# Replacements in a nanobody against an archaeal DUF3227 protein

The starting design is a 120-residue nanobody (VHH) that sits on a largely helical face of a DUF3227 domain-containing protein from a Candidatus Bathyarchaeota archaeon. All structures and binding effects described here are computed, not measured.

Target sequence: MNAKNRAEIEARSQLEKEFNLILRRIINESFKNVSENFGSVIYYVLEQKYNIKEEEIPDYIAEFSRCLQMIFGKEAKMYIEKLITIKLYTKIRIKREHHQMEEKDFTERVEYAKHKYAQKKKI

Starting design: EVQLAESGGGLVEPGGSLRLSCAASGRIFFIFMLGWGRQAPGKQRELVATIFRFGNEYYVDSVKGRFTISRDNAKNTVYLQMNSLKPEDTAVYYCNAIFFSADRGFSTSWGQGTQVTVSS

Computed backbone of the complex, before any changes:
């Protein structure tokens, strides 16, 4: 591996950290739309019952989605995931014609956003 | 619209117990979460305990092991059993409901409050 390849790997790693911070902020904002302390309640349940810490959510998106279903039921989970998706896509400026991803599962929608974020940063 | 009516507050000595009740009435079909918040004089209201429609529970750290939330779905009532009460538990306790429906999303309601005073 040459020095150029190492620098590209490190830049991609830093970009993933940046995206994960954006994602965590969006999730927290989405929970705040429900009520001021809703996020604190959900993070408590995720950690205590499902062993997922708030900072780990971006690494365990599929498990997070499954936990939301167990906590909320399907309809409320889908509502919250839609809200997260809309806010995330708006934040990273994904065009509305690409919002057809709404029919994909939540993990696929987050992965798509992560990919588009990297493209905008020319990585 | 849902109305929330709290009862069971009062004066109790440290180490004592109280049981709070909150009866929900009105458009109760959409209740997603029921629980309790409290507000001590000069402080912000904090969430104390909640119970989700599907049974998951939340407790703030300061009440874990001492308080137990439960519900009676037939009566649309949530209970807070408060044991080993401490002076710092003194507050107005408010019932809290979060509603959800697919067409309206989430909304929140608070009751009018019941006073709990823990003093020697």
């Amino acid at each position: 591996m040459n020095a150029k390849n190492r620098a590209e790997i490190e830049a991609r790693s830093q970009l993933e950290k940046e995206f994960n911070l954006i994602l965590r902020r969006i999730i927290n904002e989405s929970f705040k739309n429900v009520s001021e302390n809703f996020g604190s309640v959900i993070y408590y349940v995720l950690e205590q019952k499902y062993n997922i810490k708030e900072e780990e959510i971006p690494d365990y998106i599929a498990e997070f989605s499954r936990c939301l279903q167990m906590i909320f039921g399907k309809e409320a989970k889908m509502y919250i995931e839609k809200l997260i998706t809309i806010k995330l896509y708006t934040k990273i400026r994904i065009k509305r014609e690409h919002h057809q991803m709404e029919e994909k599962d939540f993990t696929e929608r987050v992965e798509y956003a992560k990919h588009k974020y990297a493209q905008k940063k020319k990585i | 619209e849902v109305q929330l009516a709290e009862s069971g507050g009062g004066l109790v000595e440290p180490g004592g117990s109280l049981r709070l009740s909150c009866a929900a009435s009105g458009r109760i079909f959409f209740i997603f979460m029921l629980g309790w918040g409290r507000q001590a004089p000069g402080k912000q209201r904090e969430l104390v305990a909640t119970i989700f429609r599907f049974g998951n529970e939340y407790y703030v750290d300061s009440v874990k092991g001492r308080f137990t939330i439960s519900r009676d779905n037939a009566k649309n009532t949530v209970y807070l059993q408060m044991n080993s009460l401490k002076p710092e538990d003194t507050a107005v306790y408010y019932c809290n409901a979060i509603f959800f429906s697919a067409d309206r999303g989430f909304s929140t309601s608070w009751g009018q409050g019941t006073q709990v005073t823990v003093s020697s």

Numbering runs sequentially along each chain and follows no antibody scheme. In CDR1, binder F32 and M33 lie against target F38. In CDR2, binder F52, F54, N56 and Y58 cover target residues from V41 to K49 and from I71 to G73. In CDR3, binder I98, F100, F106 and T108 meet the areas around target V34 and Y79. Each variant is compared with the current lead, initially this design.

## F54A

Binder F54 rests on target F72 and G73, so what happens when it becomes alanine?

The variant is predicted to bind far worse, and no reliable placement on the target emerges. Alanine's methyl group probably cannot cover the surface that the ring does.

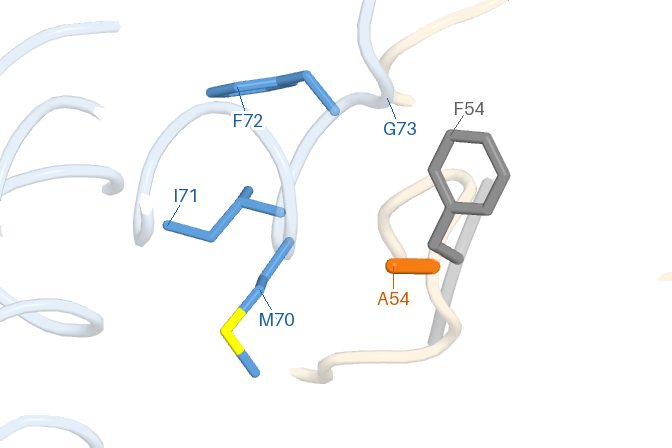
F54A, with the old side chain in gray, the new one in orange and target M70, I71, F72 and G73 in blue. Only one of the repeated predictions is pictured each time, with dashes for its possible hydrogen bonds; only those that persist from model to model count as bonds in the text.

## F52Y

How does tyrosine fare in place of binder F52, which sits among target V41, I42, I71 and F72?

This replacement is predicted to be very harmful. Y52 keeps only target V41, the nanobody shifts, and binder F54 leaves target F72 and G73. The added hydroxyl likely fits poorly among these nonpolar side chains.

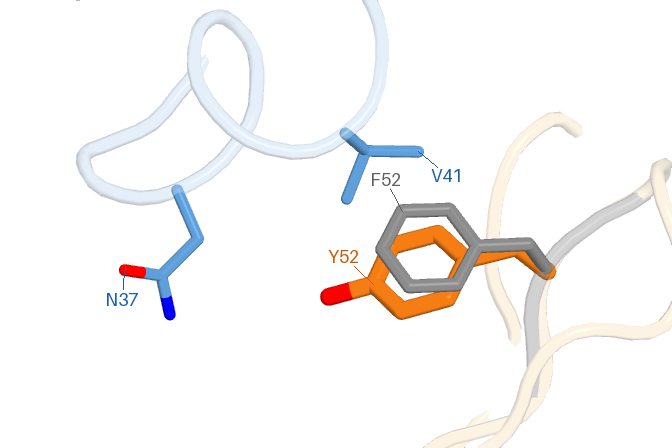
F52Y near target N37 and V41, with the old binder laid onto the new pose.

## F54S and G105I

What if serine replaces binder F54, on target F72 and G73, while isoleucine replaces binder G105, which grazes target Y79?

The pair is predicted to bind far worse, with no dependable pose. Losing the ring may be enough to explain this, as F54A suggests, but the isoleucine's share is unknown.

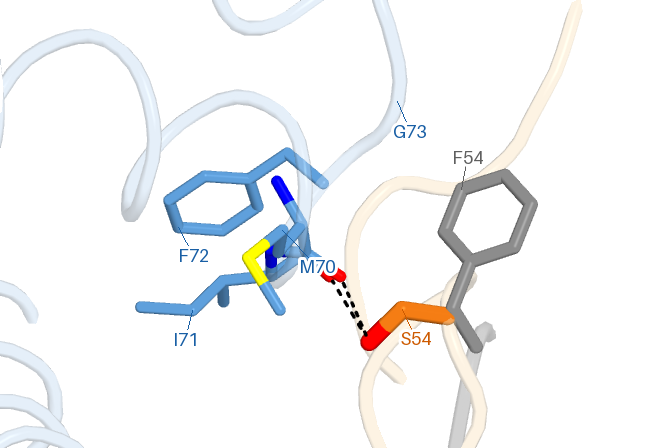
F54S beside target M70, I71, F72 and G73.

## F100L and G105P

Binder F100 lies along target E75, A76 and Y79, and binder G105 brushes that same tyrosine. What do leucine at 100 and proline at 105 do?

Together they are predicted to be harmful. Both touch target Y79, but L100 misses target E75 and A76, and binder N56 loses its hydrogen bond to target K49. Reduced coverage or a stiffened loop could be responsible.

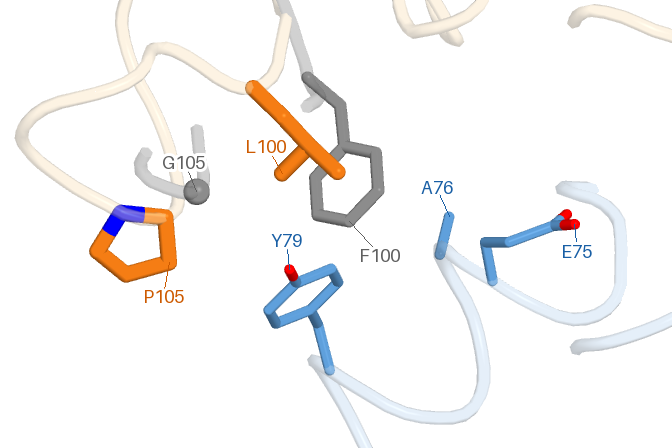
F100L and G105P with target E75, A76 and Y79.

## E57Y and I98H

What follows when binder E57, skimming target Y44 and V45, becomes tyrosine and binder I98, against target V34 and F38, becomes histidine?

The variant is predicted to bind worse. Y57 hydrogen-bonds to target K49 and H98 to target S35, but the isoleucine's nonpolar contacts are gone. The new bonds apparently do not offset the costs, though neither replacement can be singled out.

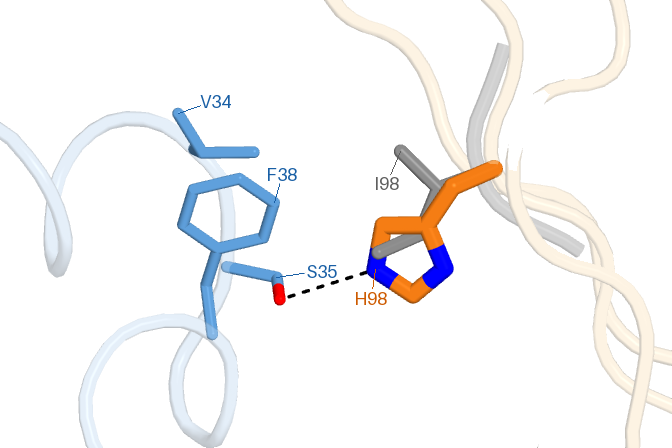
I98H with target V34, S35 and F38.

## Y58Q

Binder Y58 leans on target V41 and Y44. How does glutamine compare?

With glutamine, the nanobody is predicted to bind far worse. Q58 only just reaches target V41, the pose moves, and binder F52 and F54 both lose contacts. The broad aromatic ring probably helps keep CDR2 seated.

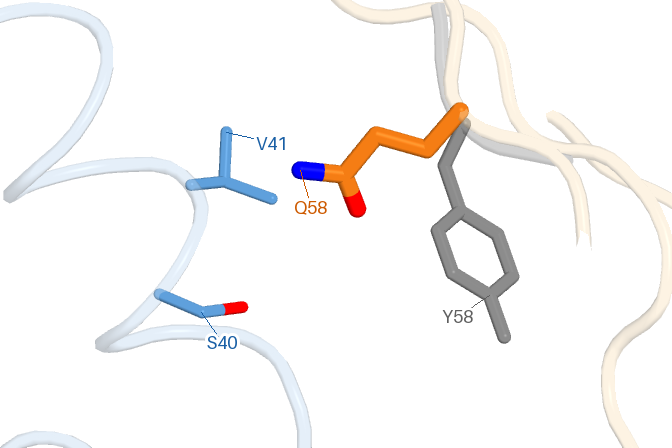
Y58Q near target S40 and V41, with the old binder overlaid on the new pose.

## N56W and G105N

Binder N56 touches target V45 and hydrogen-bonds to target K49, while binder G105 grazes target Y79. What comes of tryptophan at 56 and asparagine at 105?

The combination is predicted to be very harmful. W56 lies against target V45 and K49 without the hydrogen bond, and N105 remains marginal. Binder R104 gains a salt bridge to target E75, but binder F54 slips off target G73. Tryptophan's bulk may disturb CDR2, or CDR3 may miss glycine's flexibility.

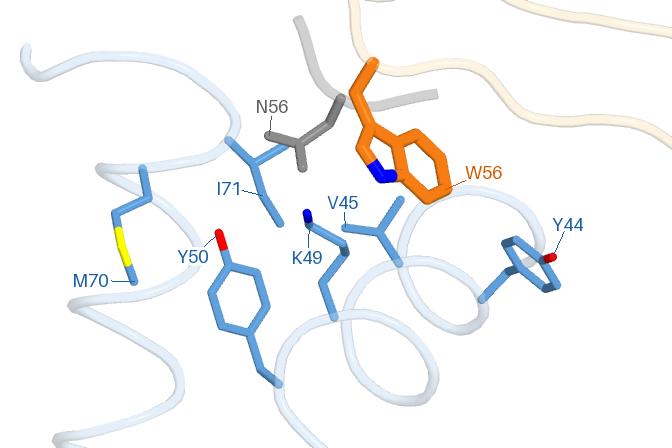
N56W among target Y44, V45, K49 and Y50.

## F52M

What does methionine do in place of binder F52, amid target V41, I42, I71 and F72?

It is predicted to be helpful, and this variant becomes the current lead. M52 touches target V41 and V45. Binder M33 and T50 also reach target V41, and binder L47 meets target N37, although binder I98 leaves target V34. A flexible side chain that stays nonpolar may let its neighbours settle closer.

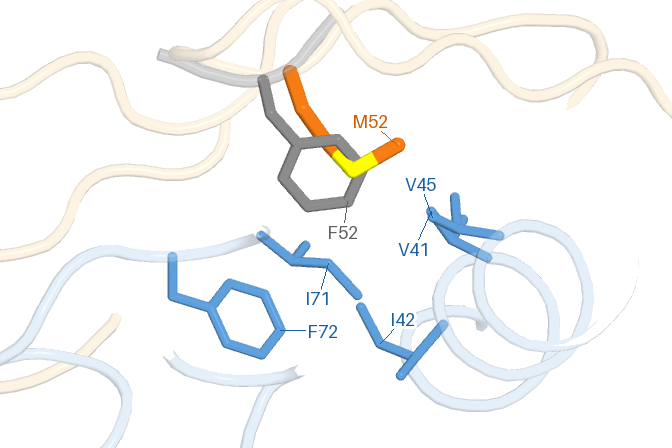
F52M with target V41, I42, V45, I71 and F72.

## Y58R

With M52 in place, what if arginine takes over from binder Y58 on target V41 and Y44?

The variant is predicted to bind far worse, and its position on the target is uncertain. Taken with Y58Q, this suggests that a flexible polar or charged chain cannot stand in for the ring.

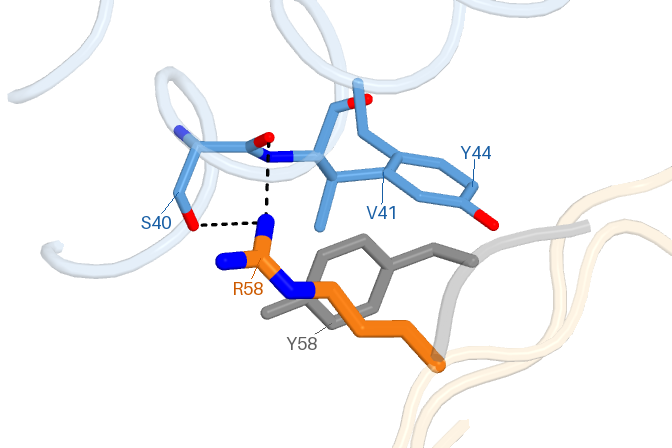
Y58R beside target S40, V41 and Y44.

## F54S and R104E

Binder F54 covers target F72 and G73, whereas binder R104 has no consistent partner. How do serine at 54 and glutamate at 104 fare?

They are predicted to be harmful. S54 touches target I71 and forms a backbone-to-backbone hydrogen bond with it, while binder F100 and F106 lose contacts in CDR3. The missing ring is again a plausible cause, although the charge reversal may contribute.

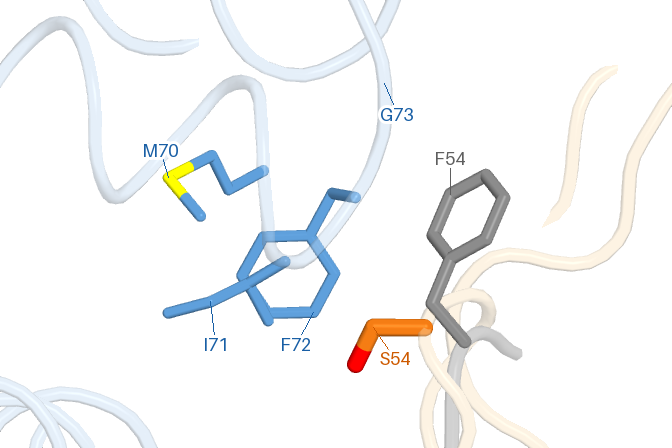
F54S with target M70, I71, F72 and G73.

## I98Q and T108E

In the current lead, binder I98 only skims target S35 and F38, and binder T108 hardly meets target V34 and S35. What if they become glutamine and glutamate, respectively?

This variant is predicted to bind better, and both replacements join M52 in the current lead. Q98 hydrogen-bonds to target S35 and rests on target F38, while E108 also contacts that serine. Binder F30 gains target E75, A76 and Y79 as binder F100 releases the first two.

Unlike the earlier histidine, glutamine combines the hydrogen bond with contact to target F38. That may matter, but the credit belongs to the pair.

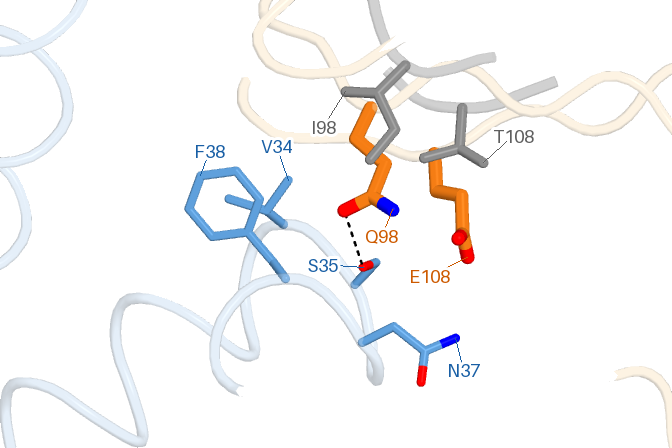
I98Q and T108E with target V34, S35, N37 and F38.

## M52T

Binder M52 now spans target V41, V45, I71 and F72. What is the effect of threonine?

The replacement is predicted to be harmful. T52 hydrogen-bonds to the backbone of target I71 and still touches target F72, but loses both valines. It is probably too short and polar to bridge the patch.

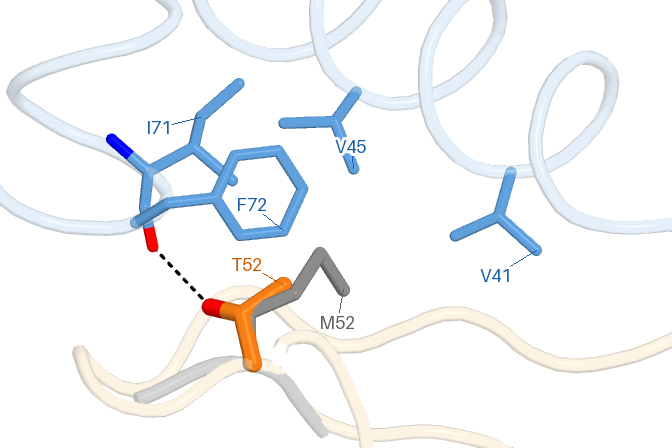
M52T with target V41, V45, I71 and F72.

## F32V

What happens when valine replaces binder F32, which now contacts target F38, F72, A76 and I80?

The change is predicted to be harmless but brings no gain, so the current lead keeps F32. V32 retains only target F72, and binder F30 loses contacts too. New ones may compensate, including binder M33 on target F72 and binder F54 on target I71.

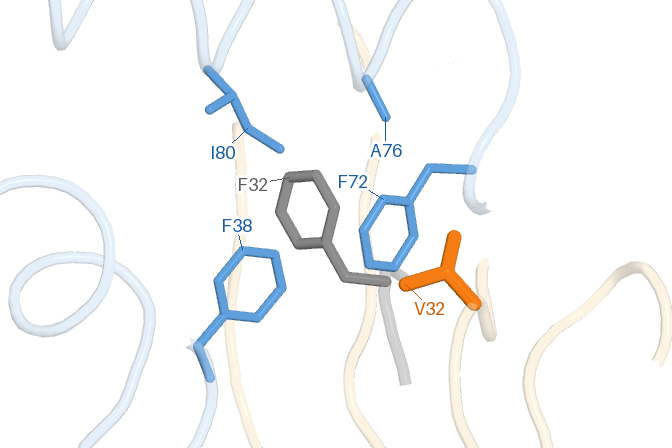
F32V with target F38, F72, A76 and I80.

## A102V

Binder A102 makes no lasting contact with the target. How does valine do there?

The variant is predicted to bind worse. V102 has no steady partner either, and binder R53 gains a hydrogen bond to the backbone of target F72. The contacts do not explain the result.

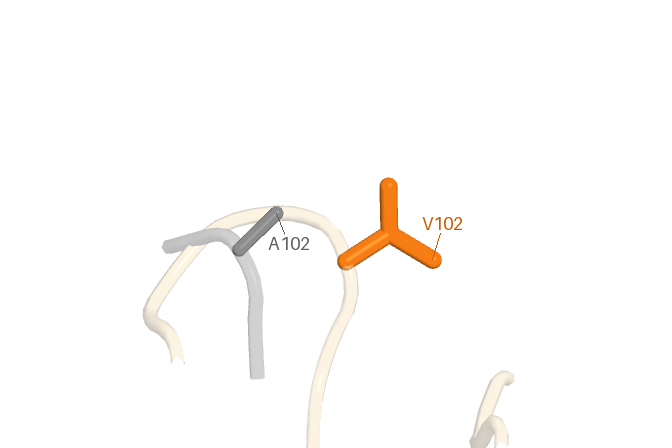
A102V, with no target residue close enough to be drawn.

## F32V and S107K

What if binder F32, against target F38, F72, A76 and I80, becomes valine while binder S107, grazing target V34, becomes lysine?

The pair is predicted to be harmless, and the current lead stays as it is. V32 again keeps only target F72, and K107 finds no regular partner. Binder F100 regains target E75 and A76, perhaps balancing contacts lost by binder F30.

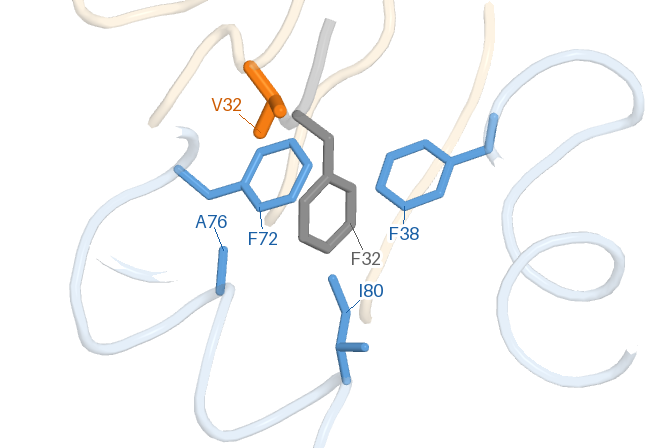
F32V beside target F38, F72, A76 and I80.

## F32V and F54A

Binder F32 touches target F38, F72, A76 and I80, and binder F54 touches target F72 and G73. What results from valine at 32 with alanine at 54?

This variant is predicted to bind worse. V32 holds only target F72, A54 meets target I71 instead of the ring's partners, and binder F30 loses contacts. Since F32V alone is tolerated, F54A is the likelier cause.

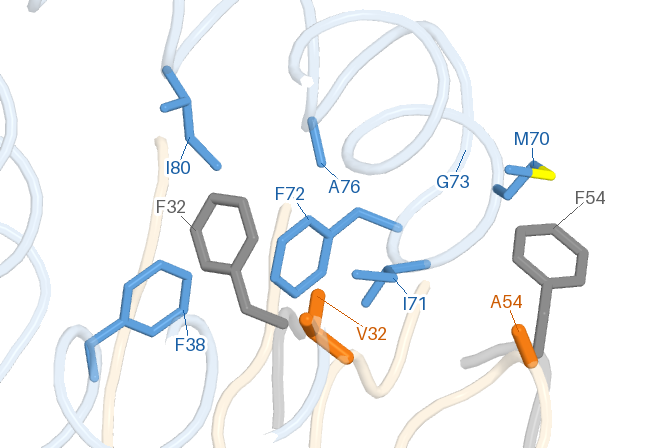
F32V and F54A with target F38, I71, F72, G73, A76 and I80.

## N56D and A102V

Binder N56 rests on target V45, and binder A102 has no steady contact. How does aspartate at 56 combine with valine at 102?

The variant is predicted to bind about as well as the current lead and is not carried forward. D56 keeps target V45 and forms a salt bridge with target K49, while V102 stays unengaged. Because A102V alone is predicted to be harmful, the charge pairing may be offsetting its cost.

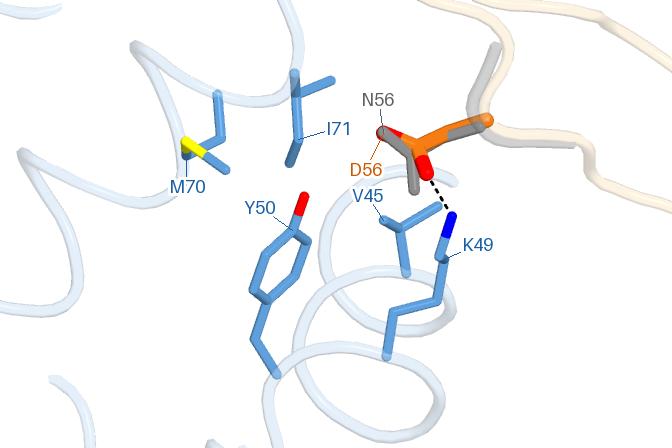
N56D with target V45, K49 and Y50.

## F52M, I98Q and T108E together

Which design comes out best overall?

The one carrying F52M, I98Q and T108E does. It is predicted to bind better than the starting design, and its interface is modelled with confidence.

Final design: EVQLAESGGGLVEPGGSLRLSCAASGRIFFIFMLGWGRQAPGKQRELVATIMRFGNEYYVDSVKGRFTISRDNAKNTVYLQMNSLKPEDTAVYYCNAQFFSADRGFSESWGQGTQVTVSS

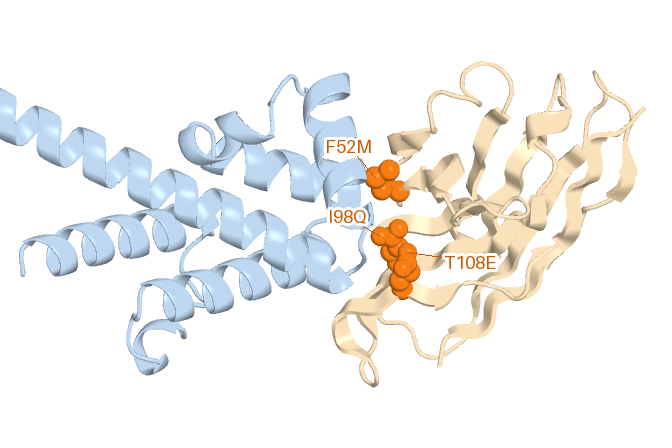
The whole final complex, with the target in pale blue, the binder in pale orange and the side chains that differ from the start as orange spheres.

## What does this target want from a binder?

The predictions favor nonpolar coverage of target V41, V45, I71 and F72, supplied largely by CDR2. Binder positions 54 and 58 do best with their aromatic rings, phenylalanine over target F72 and G73 and tyrosine over target V41 and Y44. At binder position 52, flexible, nonpolar methionine is preferred to phenylalanine.

Around target S35, they favor the polar binder pair Q98 and E108. Binder F30, F100 and F106 cover the helix bearing target Y79, though none is tested alone. Binder position 32 accepts valine despite the ring's wider contacts, and aspartate at 56 may suit the charge of target K49.

The predictions argue against small residues at binder position 54, glutamine or arginine at 58, and hydroxyl-bearing tyrosine or threonine at 52. Valine at 102 is also disfavored on its own. A new hydrogen bond is no guarantee of better predicted binding, especially when nonpolar contact is lost along the way.